Biochemist: The target is the toxin RelE1 from Caulobacter vibrioides: MTFTVLVSVRAKRDFNRLIVWLVERDPRAAARLGPLLEAALDSLTEAPSRGRSVGPTTREISIPFGQSAYVIRYRLLGSSVHVTRIWHGLEQR

The starting binder is a nanobody, numbered sequentially along its chain: QLQLVESGGGLVQAGGSMRLSCAASRNITLYSMGWHRQAPGKQRELVAKIVNGSTDYADSVKGRFTISRDNTKNTVYLQMNSLKVEDTAVYYCAATRRLTGREYWGQGTQVTVSS

This is the structural model for those sequences.
């Protein structure tokens, strides 16, 4: 089963904010974050139900990164995955 | 990494039709897919794209060209009708990652429209 993964404007903005923050602290790590999160999105085309349920249609996956993690929140609707938000694991949400 | 291979180009008379194909080495639903072209002495320009299932076309080809995809074959097509001499160009298949914007390009296929 292959799902279509769609990335919302808000999630793209979240990603850009996270990249800018990381570049100021660890530029090499920042260069690795994009590919890592893209690989996580790729995984949702095959097994989107593996994410932790946080609402009726809403799931999250956590992506380890050094001593912390990033979180991708998405809605699973039919054969589509709608990525809504991306956070650093220590952010208040 | 993603590899893109165009085919279907060649010589066609003005007013004719031609269909280009772009075979992808990975699942094309992971990317935004599109066609670009570069005429001699000009900069490469967007011709058509599919983004989140929606299509968009350059004004110069609207109504004449149709982009489509077959996800089961990992192939994107460009149907070109009512061809004009000014459509002569090398046509490139392109793919863009949804989150980072990284681009992947094919080698191109020549389309030549004779009068």
């Amino acid at each position: 089963m292959t799902f279509t993964v769609l990335v919302s404007v808000r999630a793209k903005r979240d990603f850009n904010r996270l990249i800018v923050w990381l570049v100021e602290r660890d530029p090499r790590a920042a260069a690795r974050l994009g590919p890592l999160l893209e690989a996580a999105l790729d995984s949702l085309t095959e097994a989107p139900s593996r994410g932790r349920s946080v609402g009726p249609t809403t799931r999250e996956i956590s992506i380890p990164f050094g001593q912390s993690a990033y979180v991708i929140r998405y809605r699973l609707l039919g054969s589509s995955v709608h990525v809504t938000r991306i956070w650093h694991g220590l952010e208040q949400r | 990494q993603l590899q893109l291979v165009e085919s279907g180009g060649g010589l066609v008379q003005a007013g004719g039709s031609m269909r280009l194909s772009c075979a992808a080495s990975r699942n094309i639903t992971l990317y935004s897919m599109g066609w670009h072209r570069q005429a001699p002495g000009k900069q490469r320009e967007l011709v058509a794209k599919i983004v989140n299932g929606s299509t968009d076309y350059a004004d110069s080809v609207k109504g004449r060209f149709t982009i489509s995809r077959d996800n089961t074959k990992n192939t994107v097509y460009l149907q070109m009708n009512s061809l004009k001499v000014e459509d002569t160009a090398v046509y490139y298949c392109a793919a863009t990652r949804r989150l980072t914007g990284r681009e992947y390009w094919g080698q191109g296929t020549q389309v030549t429209v004779s009068s």

Where does it sit?

Structural biologist: Against the target's N-terminal strand, Thr4 to Val7, and the neighboring helices, which offer hydrophobic Phe15, Leu37 and Leu41 beside acidic Glu38 and Asp42. The structures and binding changes are all computed, with no confirming measurement.

Biochemist: Take Arg98Leu in the binder's CDR3, where arginine rests against target Val5. Stronger binder, weaker binder, or no change?

Structural biologist: Predicted weaker, so the starting design remains the incumbent, our best so far. Leucine touches target Val7 instead, while binder Arg97 and Leu99 lose backbone-mediated hydrogen bonds with target Glu38. Disturbing those neighbors may be the cost.

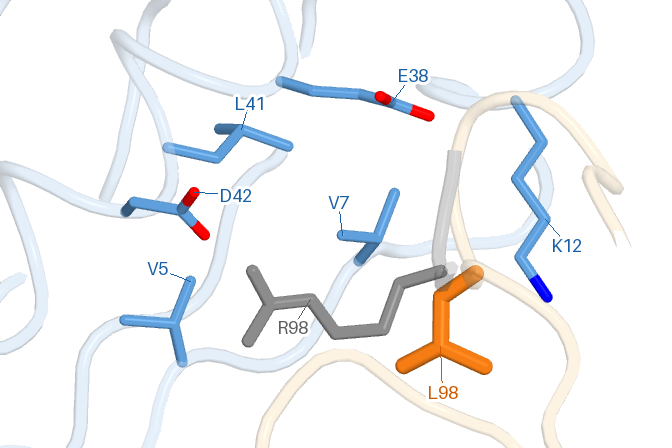
Arg98Leu near target Val5, Val7 and Glu38, with the old side chain gray, the new one orange and target residues blue. Each close-up shows one of several predicted models, with close polar atoms joined by dashes; the description keeps to bonds found in a majority of the models.

Biochemist: Arg97Tyr with Thr100Val, both in CDR3. Arginine forms salt bridges with target Glu38 and Asp42; threonine touches target Phe15 and Gly34 and hydrogen-bonds to Glu38. Is this mutant a poorer binder?

Structural biologist: Yes, far poorer in the prediction, with no reliable pose. Removing polar partners for the target's acids is a plausible cause, but neither swap can be blamed alone.

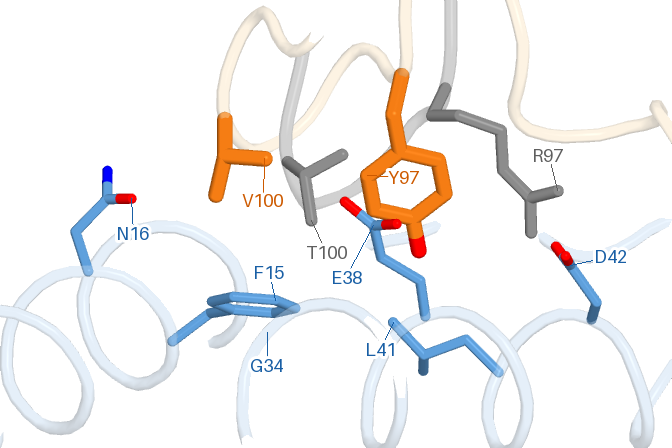
Arg97Tyr and Thr100Val with target Phe15, Gly34, Glu38 and Asp42.

Biochemist: Thr29Ser with Leu30Ser, in CDR1. Threonine grazes target Phe3, and leucine lies against target Asp42 and Thr45. Would this outcompete the incumbent?

Structural biologist: Yes, it is predicted to, and both swaps carry forward. Ser29 makes a backbone-to-backbone hydrogen bond with target Val5 and touches Thr45, while Ser30 hydrogen-bonds to target Asp42. A hydroxyl probably suits that acid better than leucine does, though the swaps' contributions cannot be separated.

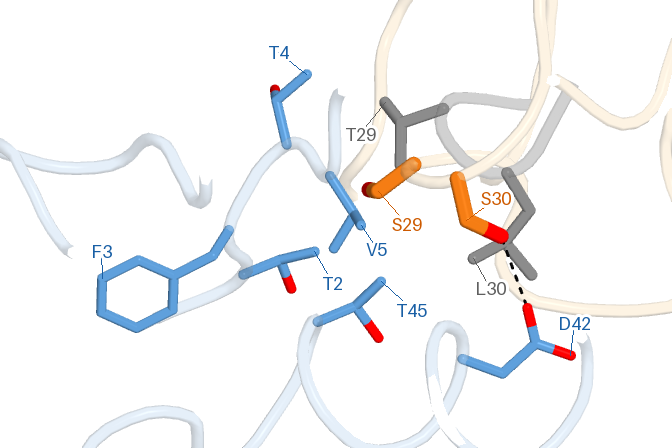
Thr29Ser and Leu30Ser with target Phe3, Val5, Asp42 and Thr45.

Biochemist: Arg97Asn replaces the arginine paired with target Glu38 and Asp42. Stronger, weaker, or unchanged?

Structural biologist: Weaker, as modelled. Asparagine still touches Glu38 but cannot form salt bridges, and binder Ser30 loses its bond to target Asp42. Those losses together may explain the drop in this background.

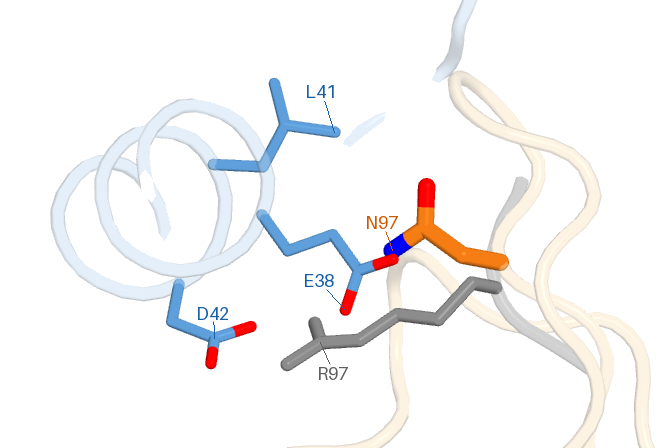
Arg97Asn with target Glu38, Leu41 and Asp42.

Biochemist: Ser30Phe with Arg97Ser changes both the serine bonded to target Asp42 and that salt-bridging arginine. A poorer binder?

Structural biologist: Probably, though the prediction leaves some doubt. The pose shifts: Phe30 reaches target Val5, Val7, Glu38 and Leu41, and Ser97 hydrogen-bonds to Glu38. That may not repay losing the salt bridges and binder Ser29's backbone pairing.

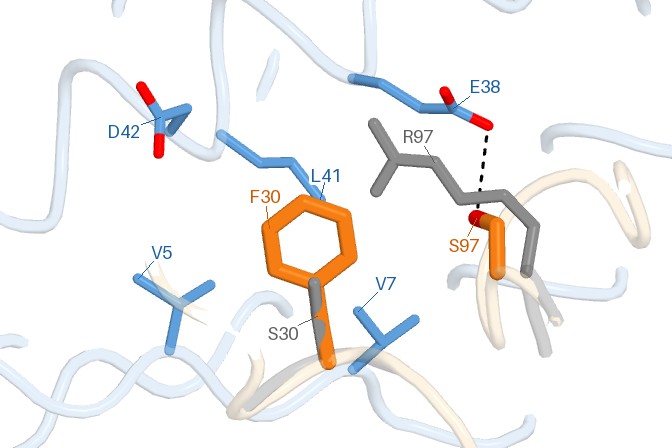
Ser30Phe and Arg97Ser near target Val5, Val7, Glu38 and Leu41, with the old binder laid onto the new pose.

Biochemist: Asn52Gly, in CDR2, removes a side chain resting on target Leu6. Would it outcompete the incumbent?

Structural biologist: Plausibly not; they are modelled as evenly matched, so asparagine stays. Glycine only brushes target Thr4 and Leu6, suggesting the original contact contributes little.

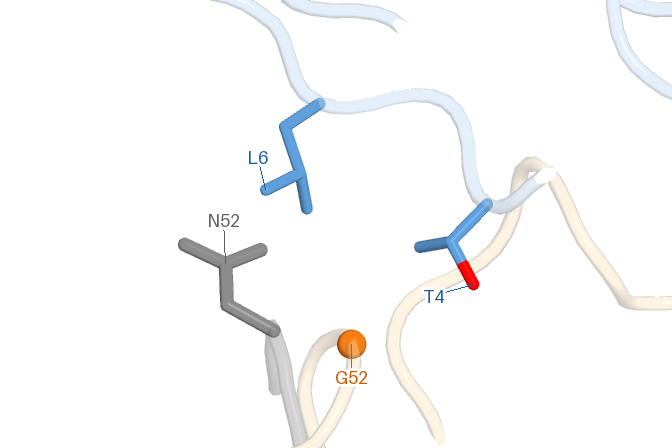
Asn52Gly with target Thr4 and Leu6.

Biochemist: Now Arg98Leu on this incumbent, where arginine hydrogen-bonds to the backbone of target Val5 and lies against Leu6 and Val7. Stronger, weaker, or no change?

Structural biologist: No predicted change, and arginine stays. Leucine keeps the packing without the hydrogen bond. Binder Asn52 gains bonds to target Thr4 and Ser80, which may compensate.

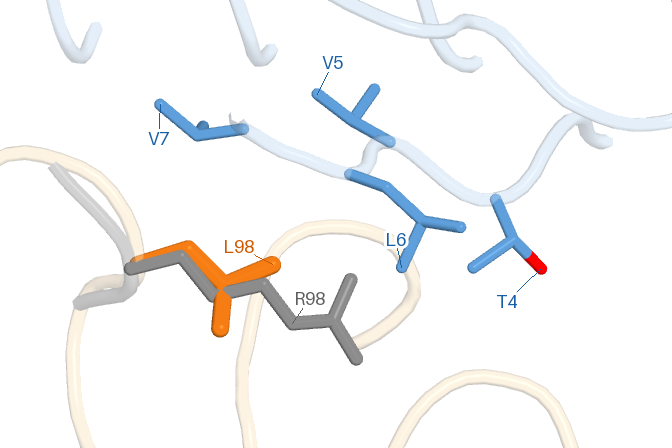
Arg98Leu with target Val5, Leu6 and Val7.

Biochemist: Asn27Phe, in CDR1, where asparagine skims target Thr2, Thr45 and Glu46. Is that a poorer binder?

Structural biologist: Yes, it is predicted poorer. The ring lies against target Glu46, and binder Ser29 loses contact with target Thr45. This polar edge probably offers little reward for a large hydrophobic group.

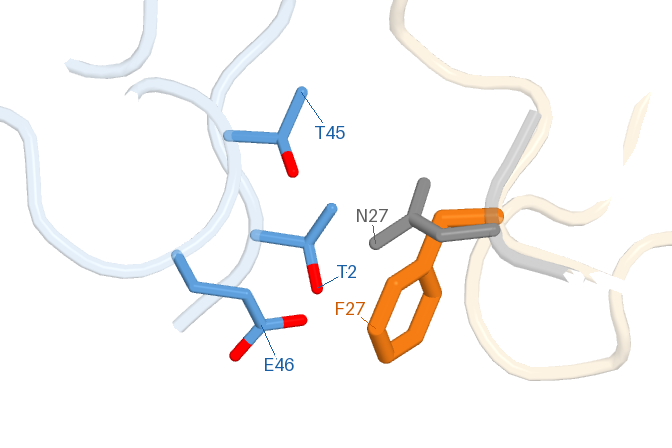
Asn27Phe with target Thr2, Thr45 and Glu46.

Biochemist: Ser30Phe alone replaces the hydroxyl bonded to target Asp42. Would it outcompete the incumbent?

Structural biologist: No, it is expected to lose. Phenylalanine leans on target Asp42 and Thr45, and binder Ser29 loses its backbone pairing with target Val5. The ring seems both to sacrifice a hydrogen bond and to unsettle its neighbor.

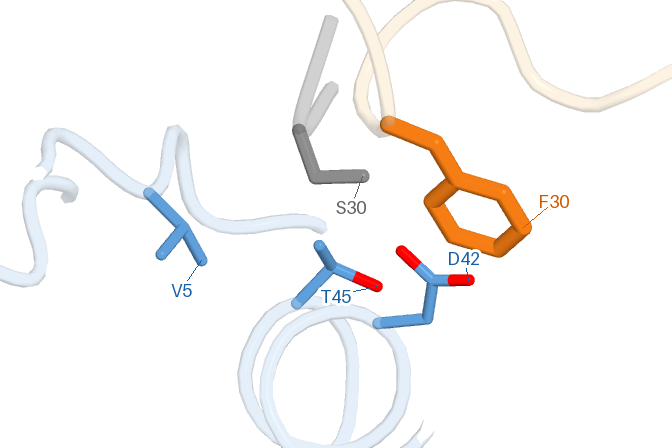
Ser30Phe with target Val5, Asp42 and Thr45.

Biochemist: Ser29Met changes the residue that pairs with target Val5 and touches Thr45. Stronger, weaker, or unchanged?

Structural biologist: Predicted stronger, and it becomes the incumbent. Methionine keeps the backbone bond while spreading across target Thr2, Phe3, Thr4 and Thr45. Its long, flexible side chain likely covers surface that serine cannot reach.

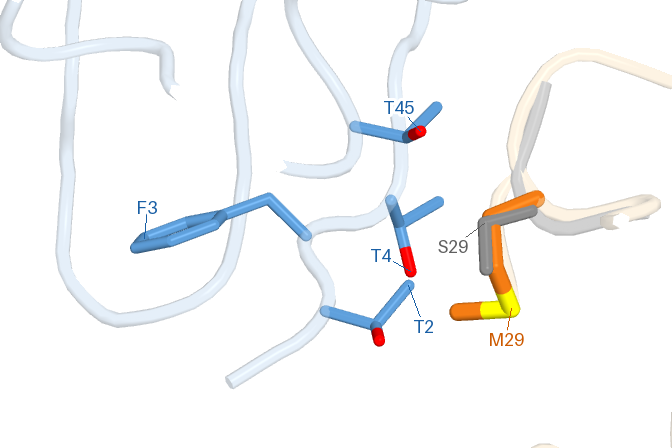
Ser29Met with target Thr2, Phe3, Thr4 and Thr45.

Biochemist: With Met29 in the binder, consider Arg98Leu again. Arginine still contacts target Val5, Leu6 and Val7. Is the mutant poorer?

Structural biologist: No, it is computed to be equivalent, and is not kept. Leucine retains only target Val7, while binder Arg26 gains contact with target Asp42. The contacts don't clearly explain why the losses are tolerated.

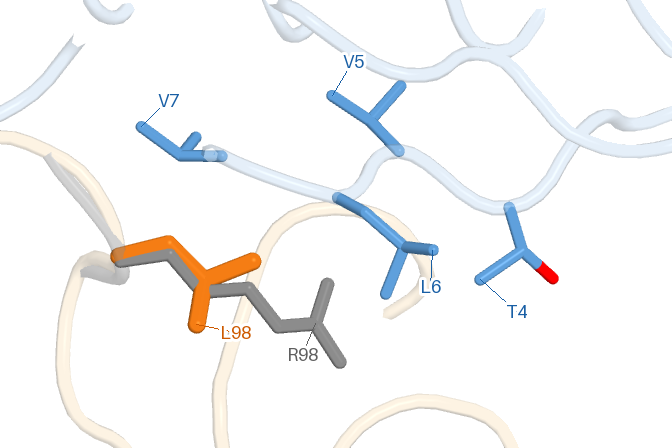
Arg98Leu beside target Thr4 through Val7.

Biochemist: Arg97Gly with Arg102Lys, both in CDR3. Arg97 pairs with target Glu38 and Asp42, whereas Arg102 has no consistent target contact. Would this outcompete the incumbent?

Structural biologist: No, it is predicted to lose by a wide margin, and no dependable pose emerges. Glycine removes the salt bridges and may loosen the loop, but a contribution from Lys102 cannot be excluded.

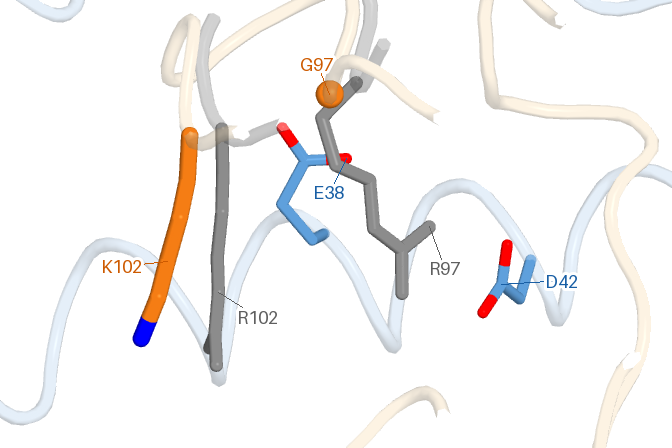
Arg97Gly and Arg102Lys with target Glu38 and Asp42.

Biochemist: Arg97Asn again replaces the partner of those target acids, now in the Met29 binder. Stronger, weaker, or no change?

Structural biologist: No predicted change, so arginine stays. Asparagine touches target Glu38 without salt bridges. This time binder Ser30 keeps its hydrogen bond and gains contact with target Val5 and Leu41, while binder Leu99 reaches target Val7. The surrounding interface may cushion the loss.

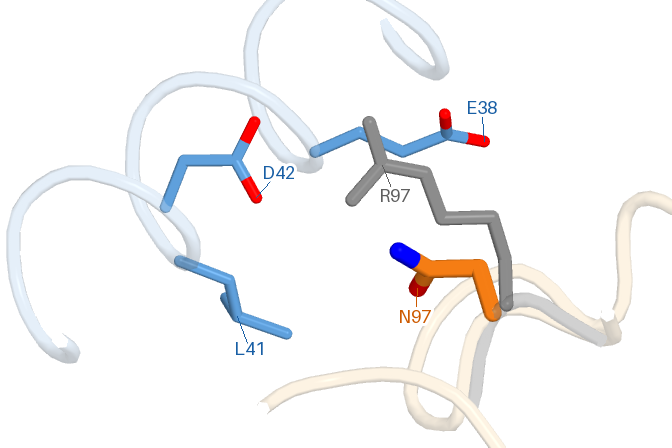
Arg97Asn beside target Glu38, Leu41 and Asp42.

Biochemist: And Asn52Gly on this incumbent, where asparagine still rests on target Leu6? A poorer binder?

Structural biologist: No, an equivalent one by prediction, and the incumbent stands. Glycine hardly reaches target Thr4 and Leu6, while binder Leu99 gains contact with target Lys12. Again the asparagine side chain looks dispensable.

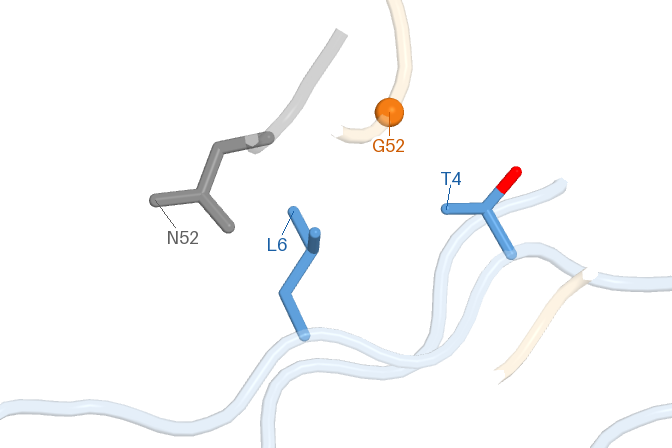
Asn52Gly beside target Thr4 and Leu6.

Biochemist: Ser30Tyr exchanges the serine bonded to target Asp42 for an aromatic hydroxyl. Would it outcompete the incumbent?

Structural biologist: No, it is expected to lose heavily. There is no trustworthy pose to inspect, but tyrosine is probably too long to put its hydroxyl where serine does.

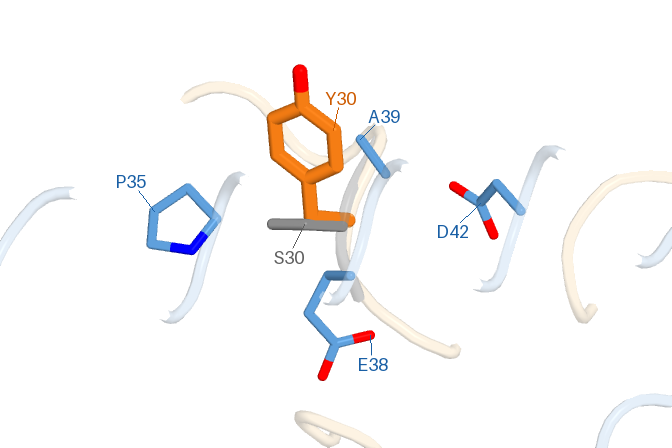
Ser30Tyr near target Pro35, Glu38, Ala39 and Asp42, with the old binder laid onto the new pose.

Biochemist: Arg98Gln replaces the arginine that bonds to the backbone of target Val5 and touches Leu6 and Val7. Stronger, weaker, or unchanged?

Structural biologist: Slightly stronger in the prediction, and it is kept. Glutamine gives up target Leu6 but still rests on Val7, and hydrogen-bonds to the backbone of both Val5 and Val7. Its amide can donate and accept hydrogen bonds, which likely suits an exposed strand edge.

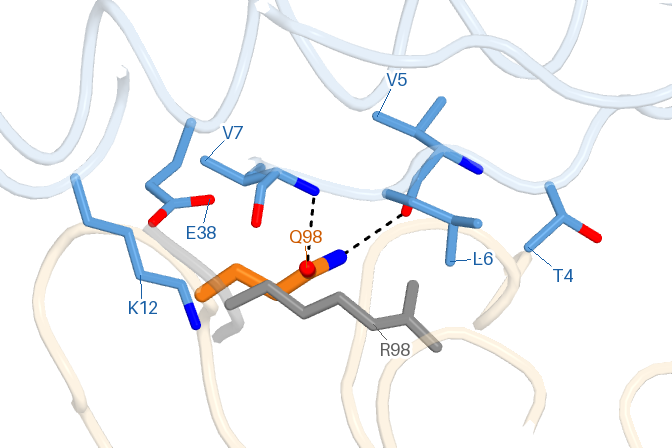
Arg98Gln with target Val5, Leu6 and Val7.

Biochemist: Which design is best overall?

Structural biologist: The one carrying Thr29Met, Leu30Ser and Arg98Gln, predicted to bind far better than the start: QLQLVESGGGLVQAGGSMRLSCAASRNIMSYSMGWHRQAPGKQRELVAKIVNGSTDYADSVKGRFTISRDNTKNTVYLQMNSLKVEDTAVYYCAATRQLTGREYWGQGTQVTVSS

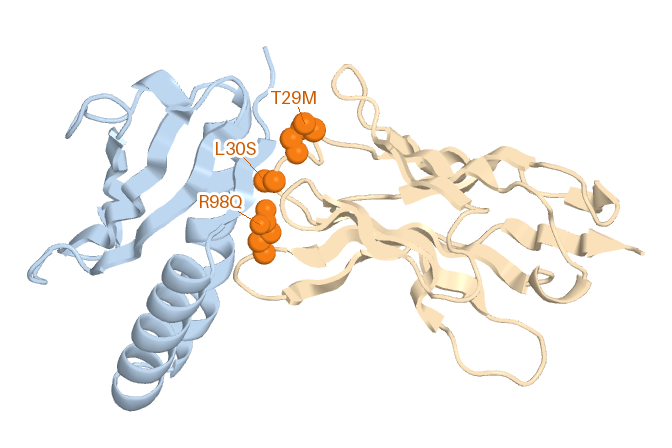
The final complex, with the target pale blue, the binder pale orange and the side chains that differ from the start as orange spheres.

Biochemist: So what does this target want from a binder?

Structural biologist: Along the target strand, the predictions favor backbone hydrogen bonds backed by packing: a long, flexible methionine at binder position 29 and, by a slight margin, glutamine at 98. Facing the target's acids, they favor a small hydroxyl at 30 and arginine at 97, although asparagine there is tolerated once Met29 is present.

In the confidently modelled final interface, binder Leu99 covers target Phe15, Leu37, Leu41 and Ile86, with binder Thr100 alongside on Phe15 and Gly34. Neither is swapped alone, so their importance is inferred from contacts. Binder position 52 accepts asparagine or glycine. The predictions disfavor aromatic rings at 27 and 30, and each paired swap that removes Arg97.